# A Minibinder Against a DUF4274 Domain-Containing Protein

The starting design was a helical minibinder of 72 residues, modelled against a DUF4274 domain-containing protein from Anaerolineae. It lay across several target loops and a short helical stretch.

Target sequence: MKNMKRSREKASRESGQSLPMPEQRKRLLIERTFTQHEFDRISLGLIAHEMEDKWFVFAEDMQVNFHRSWTGHCIYQIRLEKRDEEYAVAEAWVNRDQEQYRNNDDDYDIALLFFLIDNFLLGKNTPFPLRGDLPENLPKGIYQHNVSGTAHPEIKTKKK

Starting binder: SYKYVIIFFGFIVQMMTNRPGASDEEIIEYMKKFAKSQGIELSEEEFQEILKQAKEFIKTPEGQELKKIFQI

Co-folded model of the target and the binder:
């Protein structure tokens, strides 16, 4: 039982490829708070171990950086600030360099950021956000796998 | 077949654009890992044909539009 209570390994800037947030970035308007326990879990980040792991997340001080694991492109940054007994998002940024990240829908990006925090960092079960412009012949589970990696509903999760 | 080109397209596009030094052999190796995780069974010849067809599809206007979805 040596690892019964083991937490995941804390990610650092050296745990994966991390390129800077480009100057072409946009502020996301987010109002969200976290408990101390949630902040501690967020601060552990997320290390990409397999190629199906599409995100690398690490925290430095009070900033949490969300990178695509394959390229190192920084897609989101949030800065947290302690307010009384909670931690609040003081700033949030999204990459808007079309050479690195092709999306201009702020509401989708807020939903995807929350999905990453909730599902990958906090172990919750928030639904994957869907883009309205996906082609009909593209299975939604395939799109989710390409975006989120290991946290996907599966192309066909069959009970047999 | 065409259904597998669509299934692997995003993966192939991301490999080609996000790992520009990747060889066809390396791309196929990753396609095999993905296929295994999804319970898809294909021969080596089928993987090579899917990659070839995906590369041709990228050149079409329809392929270019789908590629944009996967530049993430």
């Amino acid at each position: 039982m040596k690892n019964m209570k083991r937490s995941r390994e804390k990610a650092s800037r050296e745990s994966g490829q991390s390129l800077p947030m480009p100057e072409q970035r946009k502020r996301l308007l987010i109002e969200r708070t976290f408990t101390q326990h949630e902040f501690d879990r967020i601060s552990l980040g997320l290390i990409a171990h397999e190629m199906e792991d599409k995100w690398f997340v690490f925290a430095e001080d009070m900033q949490v950086n969300f990178h695509r694991s394959w390229t190192g492109h920084c897609i989101y940054q949030i800065r947290l600030e302690k307010r009384d007994e909670e931690y609040a998002v003081a700033e949030a940024w999204v990459n808007r360099d079309q050479e690195q990240y092709r999306n201009n829908d702020d509401d989708y990006d807020i939903a995807l950021l929350f999905f990453l925090i909730d599902n990958f960092l906090l172990g919750k079960n928030t639904p994957f956000p869907l883009r309205g412009d996906l082609p009909e012949n593209l299975p939604k589970g395939i799109y989710q796998h390409n975006v989120s990696g290991t946290a996907h509903p599966e192309i066909k999760t069959k009970k047999k | 077949s065409y259904k597998y080109v669509i299934i692997f397209f995003g993966f192939i596009v991301q490999m080609m654009t996000n790992r520009p030094g990747a060889s066809d052999e390396e791309i196929i190796e990753y396609m095999k890992k993905f296929a295994k995780s999804q319970g898809i069974e294909l021969s080596e010849e089928e993987f090579q044909e899917i990659l070839k067809q995906a590369k041709e599809f990228i050149k079409t206007p329809e392929g270019q539009e789908l590629k944009k979805i996967f530049q993430i």

The binder's first helix gathered Phe11, Gln14, Met15, Asn18 and Arg19 around target Trp70. From its second helix, Tyr30 met target Met51 and Phe34 met target His145. Its fourth helix and tail covered target Leu134, Leu138, Tyr143 and the loop carrying Tyr101 and Arg102.

All structures and binding effects described here were computed rather than measured, and however plausible, they remain predictions.

## Around the starting interface

The first candidate, with leucine in place of Phe34 and aspartate in place of Gln71, was expected to be a far weaker binder than the starting design. Phe34 had rested against target His145, while Gln71 had formed a backbone hydrogen bond with target Arg102. The candidate could not be placed reliably, so loss of the aromatic contact was only a possible cause.

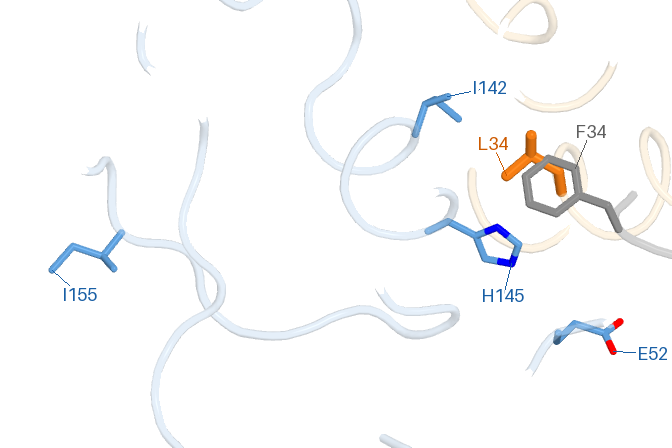
Leucine (orange) in place of Phe34 (gray), with target residues including Ile142 and His145 in blue. Each close-up shows one of several predicted models, with close polar atoms joined by dashes; the text goes by what most predictions agree on, which may be fewer bonds.

Asparagine in place of Met15 and glutamate in place of Lys68 gave a candidate expected to be a weaker binder. Glutamate might have relieved the repulsion between binder Lys68 and target Arg102, but asparagine offered less nonpolar surface than methionine had laid on target Trp70. No dependable complex emerged to test either idea.

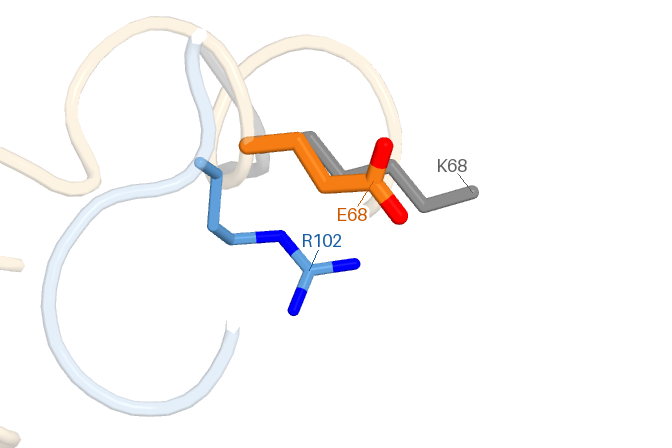
Glutamate in place of Lys68, beside target Arg102.

With alanine in place of Gly10 and lysine in place of Gln71, predicted binding was about the same. Alanine only grazed target Ile142. Lysine kept the backbone bond to target Arg102 and added a hydrogen bond to the backbone of target Glu99. The binder shifted, however, and its Gln14 left target Trp70, so gains and losses may have cancelled.

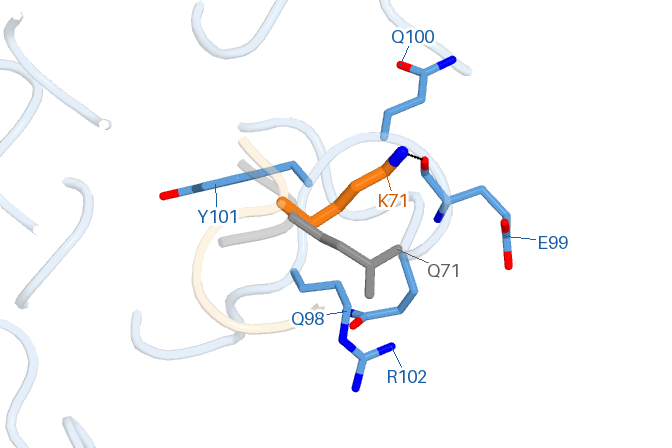
Lysine in place of Gln71, along the target stretch from Gln98 to Arg102.

Aspartate in place of Ile6 and tyrosine in place of Gly10 left expected binding essentially unchanged. Position 6 lost its contact with target Leu138, but the new tyrosine covered that residue along with target Pro139 and Ile142. In the repositioned binder, one nonpolar contact apparently stood in for another.

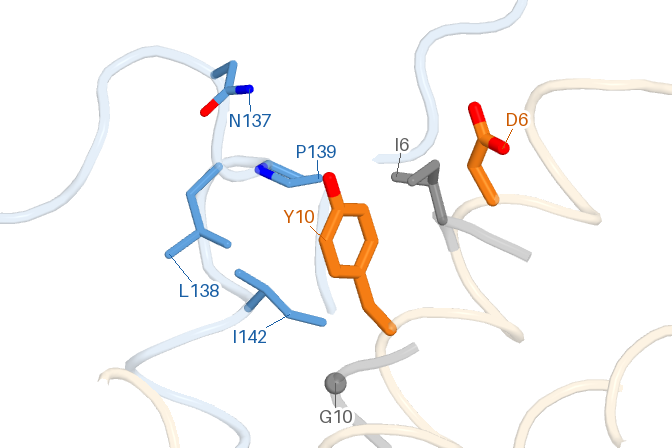
Tyrosine in place of Gly10 and aspartate in place of Ile6 near target Leu138, Pro139 and Ile142, with the old binder superimposed on the new pose.

A candidate carrying threonine in place of Ile6 and glutamine in place of Phe70 was expected to be a much weaker binder, and its position was uncertain. Both original residues had touched target Leu138, with Phe70 also reaching target Tyr143 and Asn146. Stripping nonpolar cover from this patch was a plausible cause. The starting design remained the running best.

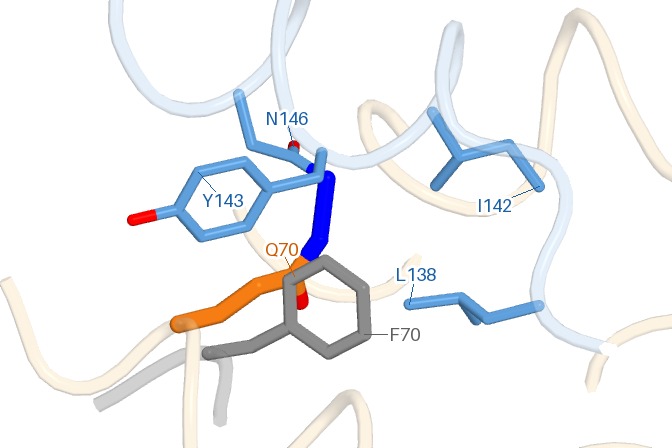
Glutamine in place of Phe70, with target Leu138, Ile142, Tyr143 and Asn146.

## The first helix and target Met51 and Trp70

Tyrosine in place of Phe11 and leucine in place of Pro20 produced what was expected to be a far stronger binder. Proline had made no lasting contact, whereas leucine settled against target Met51 and Trp70, a nonpolar pair suited to its branched side chain. Position 11 gave up that same pair and merely brushed target Asn146. The binder moved, bringing its Tyr4 onto target Pro135, Asn137 and Leu138. Neither mutation could be credited alone, and both passed into the new running best.

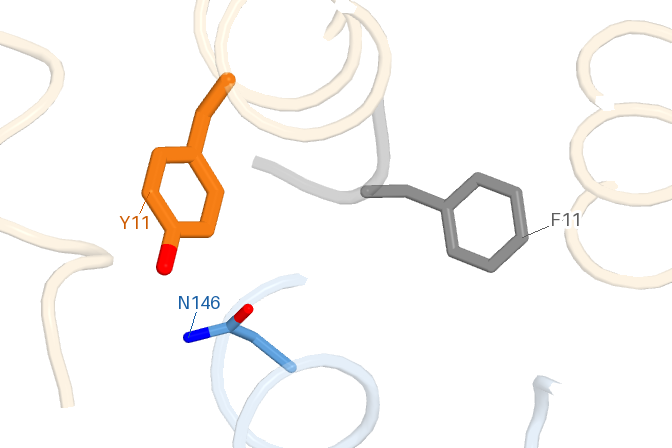
Tyrosine in place of Phe11 near target Asn146, with the old binder superimposed on the new pose.

With phenylalanine in place of Met15 and methionine in place of Leu20, the next candidate was expected to bind far more weakly than the running best. Phenylalanine reached target Met51 as well as Trp70, but position 20 lost both. The binder shifted and its Tyr4 left the target loop around Pro135, suggesting that repacking one end of the helix had dislodged the other.

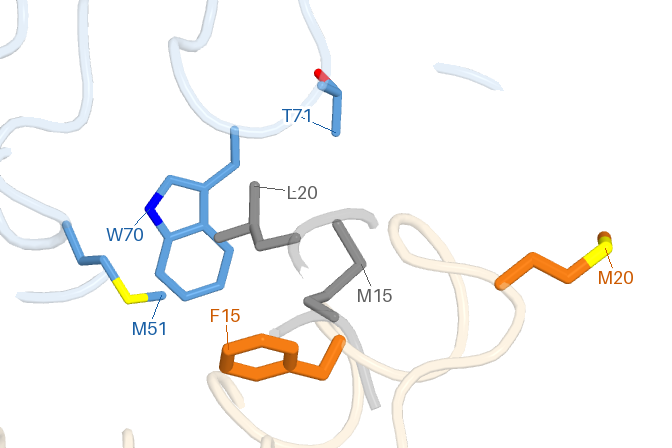
Phenylalanine in place of Met15 and methionine in place of Leu20, with target Met51, Trp70 and Thr71.

## The target helix around His145

Aspartate in place of Ser1 and tyrosine in place of Phe8 made no appreciable difference to predicted binding. Tyrosine preserved the ring's contacts with target Ile142 and Asn146 and hydrogen-bonded to target His145. Position 1 lost its backbone bond to target Asn137, perhaps offsetting that gain. The candidate was set aside.

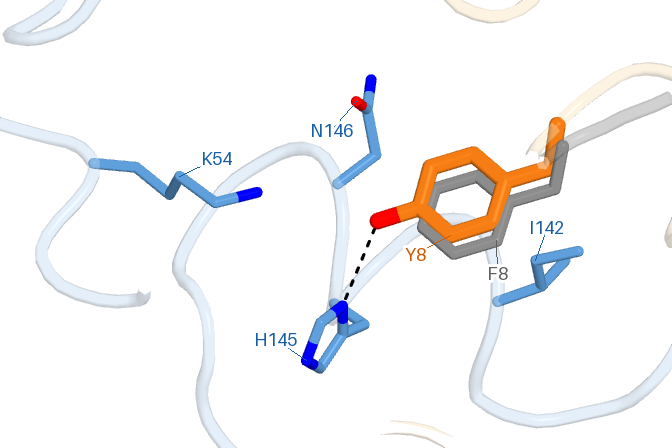
Tyrosine in place of Phe8, with target Lys54, Ile142, His145 and Asn146.

Histidine in place of Gln38, paired with tryptophan in place of Phe70, was expected to make a much weaker binder. Histidine gained a contact with target His145 and tryptophan one with target Tyr143, yet binder Gln71 lost its backbone bond to target Arg102. The larger ring may have displaced the neighbouring tail, although the added contacts themselves did not explain the decline.

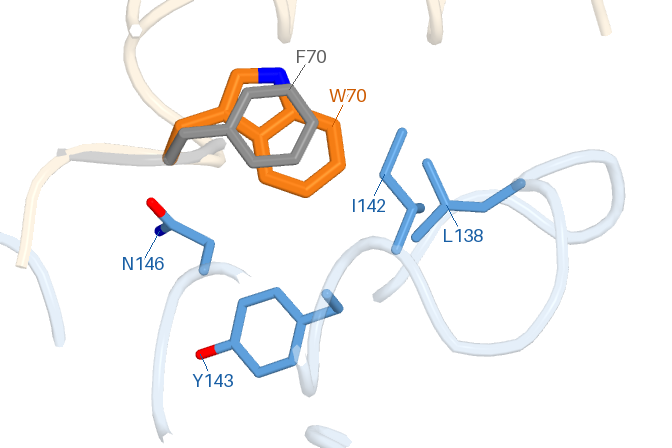
Tryptophan in place of Phe70, among target Leu138, Ile142, Tyr143 and Asn146.

## The two ends of the first helix

The candidate with valine in place of Ser1 and alanine in place of Met15 was expected to be a far weaker binder. The backbone bond from position 1 to target Asn137 disappeared, though that loss had been tolerated with aspartate. Alanine still touched target Trp70, but a methyl group presumably covered much less of the ring than methionine had.

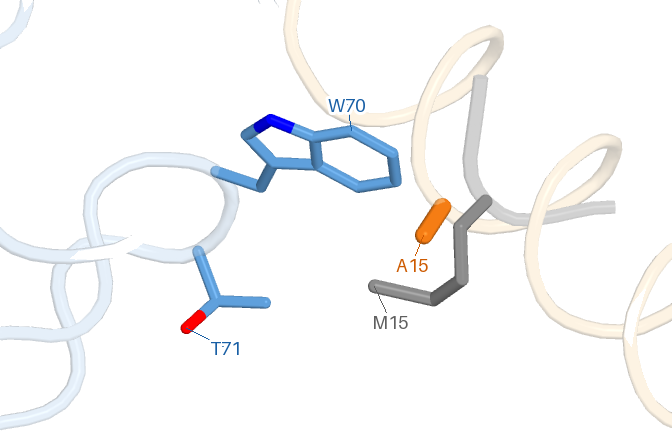
Alanine in place of Met15, beside target Trp70 and Thr71.

For histidine in place of Met15 and aspartate in place of Leu20, the expectation was a weaker binder. Histidine stayed against target Trp70, but aspartate left that ring and scarcely reached target Met51. Binder Met16 also came away from the tryptophan. A short, charged side chain seemed a poor match for this nonpolar patch.

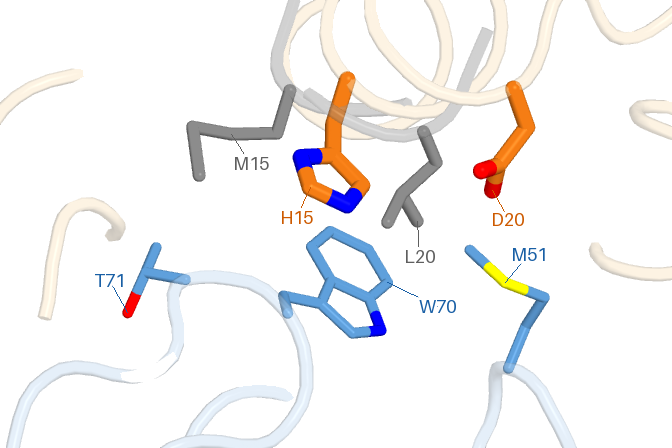
Histidine in place of Met15 and aspartate in place of Leu20, with target Met51, Trp70 and Thr71.

Phenylalanine in place of Ser1 and methionine in place of Leu20 were expected to weaken binding greatly. No trustworthy arrangement showed what became of the contacts with target Asn137, Met51 and Trp70. Both candidates with methionine at position 20 had fared poorly, hinting that leucine's shape mattered, though neither isolated the mutation.

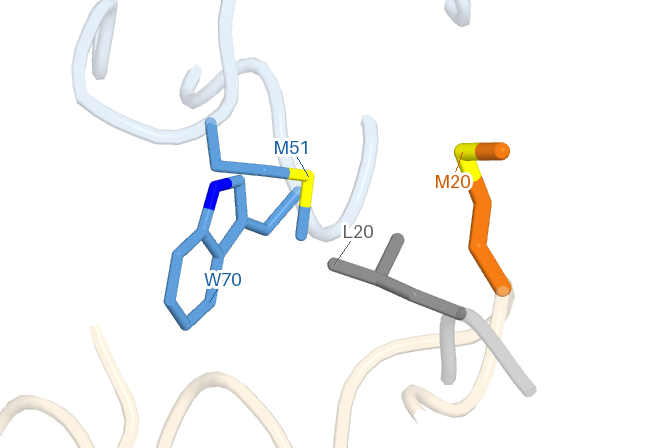
Methionine in place of Leu20 near target Met51 and Trp70, with the candidate superimposed on the earlier design's pose.

With tryptophan in place of Tyr4 and tyrosine in place of Phe8, the design was expected to be a stronger binder, and it became the running best. Tryptophan kept the contacts with target Pro135, Asn137, Leu138 and Pro139 and added a hydrogen bond to Asn137. Binder Tyr8 again bonded to target His145. Since that tyrosine had brought no net gain earlier, the broad indole on a proline-rich loop was the likelier contributor, though the differing partner mutations left this unproven.

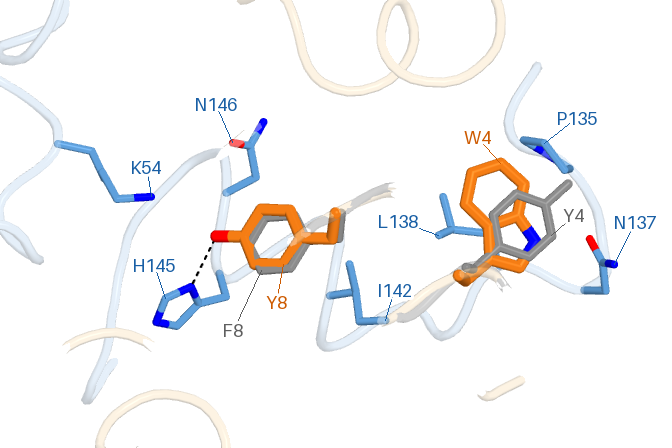
Tryptophan in place of Tyr4 and tyrosine in place of Phe8, with target residues including Pro135, Asn137 and His145.

## The tail and the helices behind the interface

Asparagine in place of Ser1 and leucine in place of Gln71 gave a candidate expected to bind about as well as the running best, which was retained. Asparagine leaned on target Pro139, while leucine spread onto target Glu99 and Gln100. The bond to target Arg102 survived, as it had with lysine, consistent with its being made by the main chain.

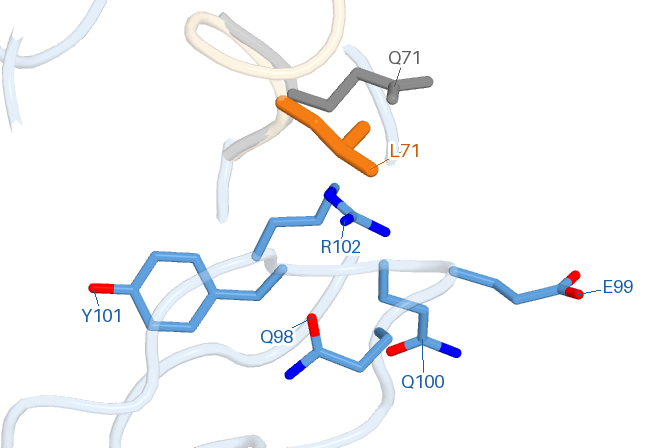
Leucine in place of Gln71, with target residues including Glu99, Gln100 and Arg102.

Leucine in place of Met31 and glutamine in place of Leu66 were expected to yield a stronger binder, and both were carried forward. Neither position had a persistent target contact before or after. Elsewhere, binder Gln38 gained a hydrogen bond to the backbone of target Gly141, and binder Tyr30 lost one to target His145. An adjustment within the binder was conceivable, but the contacts did not account for the improvement.

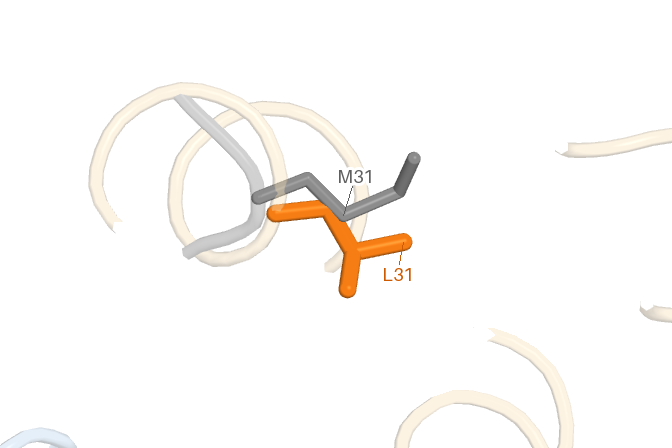
Leucine in place of Met31, with no target residue near enough to be drawn.

## Contacts with target Trp70, His145 and Arg68

A candidate with lysine in place of Arg19 and proline in place of Leu20 was expected to be a far weaker binder. Position 19 moved from target Thr71 to Trp70, while position 20 lost its hold on target Met51 and Trp70. Restoring the original proline thus supported the importance of leucine, although lysine may have shared the blame.

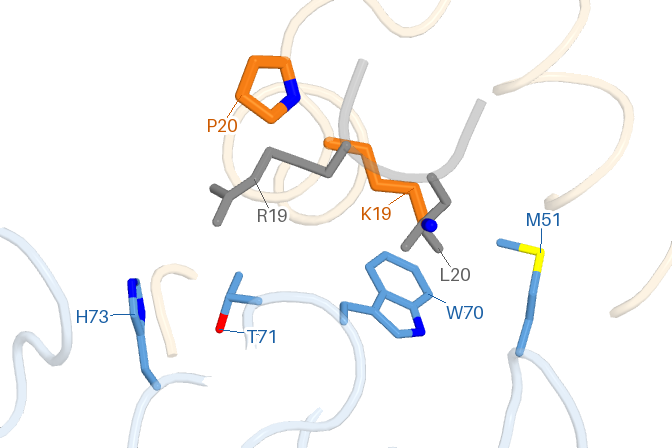
Lysine in place of Arg19 and proline in place of Leu20, with target Met51, Trp70, Thr71 and His73.

Glutamine in place of Met15 and aspartate in place of Phe34 led to weaker expected binding. Glutamine remained on target Trp70. Aspartate exchanged the phenyl ring's contacts with target Ile142 and His145 for a hydrogen bond to that histidine, which lost its bond to binder Tyr8. The new polar link apparently did not repay the lost packing.

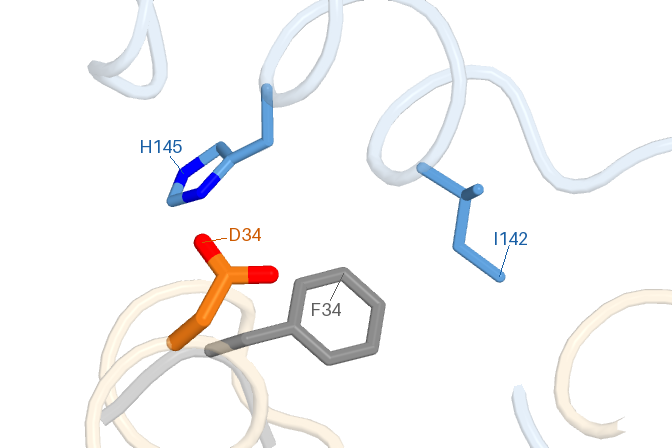
Aspartate in place of Phe34, beside target Ile142 and His145.

With glutamine in place of Tyr11 and asparagine in place of Phe34, a much weaker binder was expected. Glutamine hydrogen-bonded to target Asn146, and asparagine to target Glu52 and His145, but position 34 no longer reached target Ile142. Polar groups must shed water to form such bonds, which may explain why they could not substitute for aromatic rings.

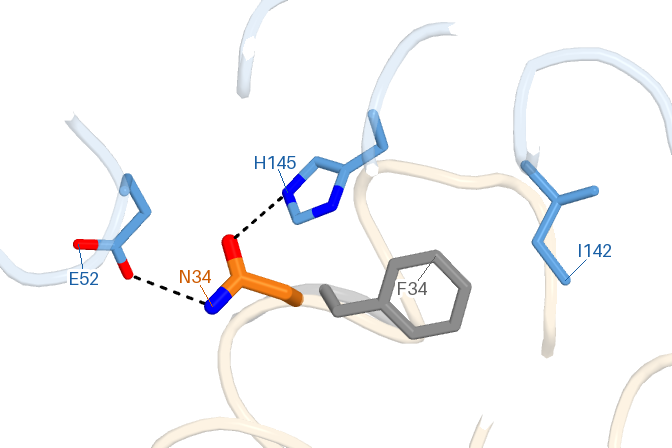
Asparagine in place of Phe34, with target Glu52, Ile142 and His145.

Glutamate in place of Tyr8 and serine in place of Ile72 gave a candidate expected to be a far weaker binder, with no reliable placement. Tyr8 had engaged target Ile142, His145 and Asn146, and Ile72 had nestled among target Arg68, Tyr101 and Val147. Each mutation removed nonpolar bulk, and either could have been responsible.

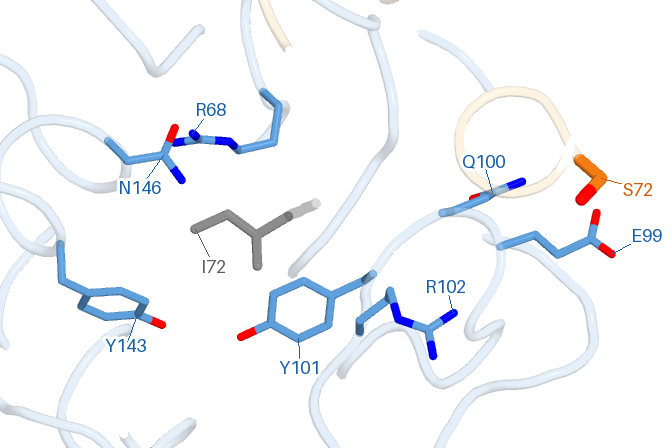
Serine in place of Ile72 near target Arg68, Tyr101 and Arg102, with the candidate superimposed on the earlier design's pose.

## The whole interface

The overall best design carried tryptophan in place of Tyr4, tyrosine in place of both Phe8 and Phe11, leucine in place of both Pro20 and Met31, and glutamine in place of Leu66. It was expected to be a far stronger binder than the start, and its interface was modelled with confidence.

Final binder: SYKWVIIYFGYIVQMMTNRLGASDEEIIEYLKKFAKSQGIELSEEEFQEILKQAKEFIKTPEGQEQKKIFQI

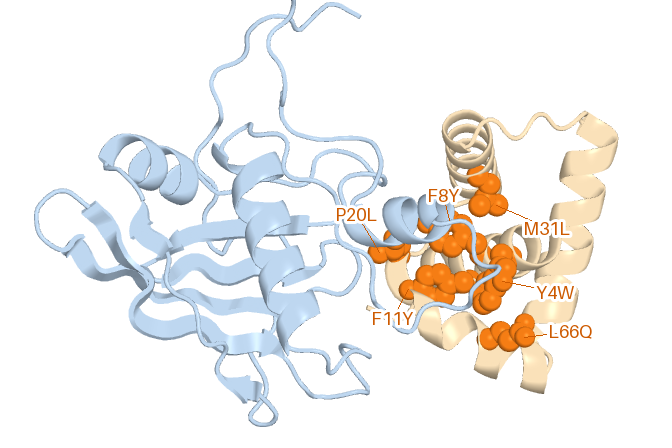
The final complex, with the target in pale blue, the binder in pale orange and the side chains that differ from the start as orange spheres.

The predictions favored nonpolar cover over target Met51 and Trp70, notably from leucine at binder position 20 and methionine at 15. Along the target stretch from Pro135 to Asn146, they favored aromatic binder residues: tryptophan at 4, tyrosine at 8, and phenylalanine at 34 and 70. In the binder's tail, they favored isoleucine at 72 and an intact backbone bond from position 71 to target Arg102, which glutamine, lysine and leucine all allowed. Binder Tyr11, Leu31 and Gln66 accompanied predicted gains without a clear role at the interface.

Because mutations came in pairs, these preferences were inferences. The predictions disfavored small or polar replacements at positions 15, 20, 34 and 70, even where new hydrogen bonds appeared, as well as extra bulk at 15 or 70. They favored hydrogen bonds made by side chains that also kept the existing packing, as binder Trp4 and Tyr8 did.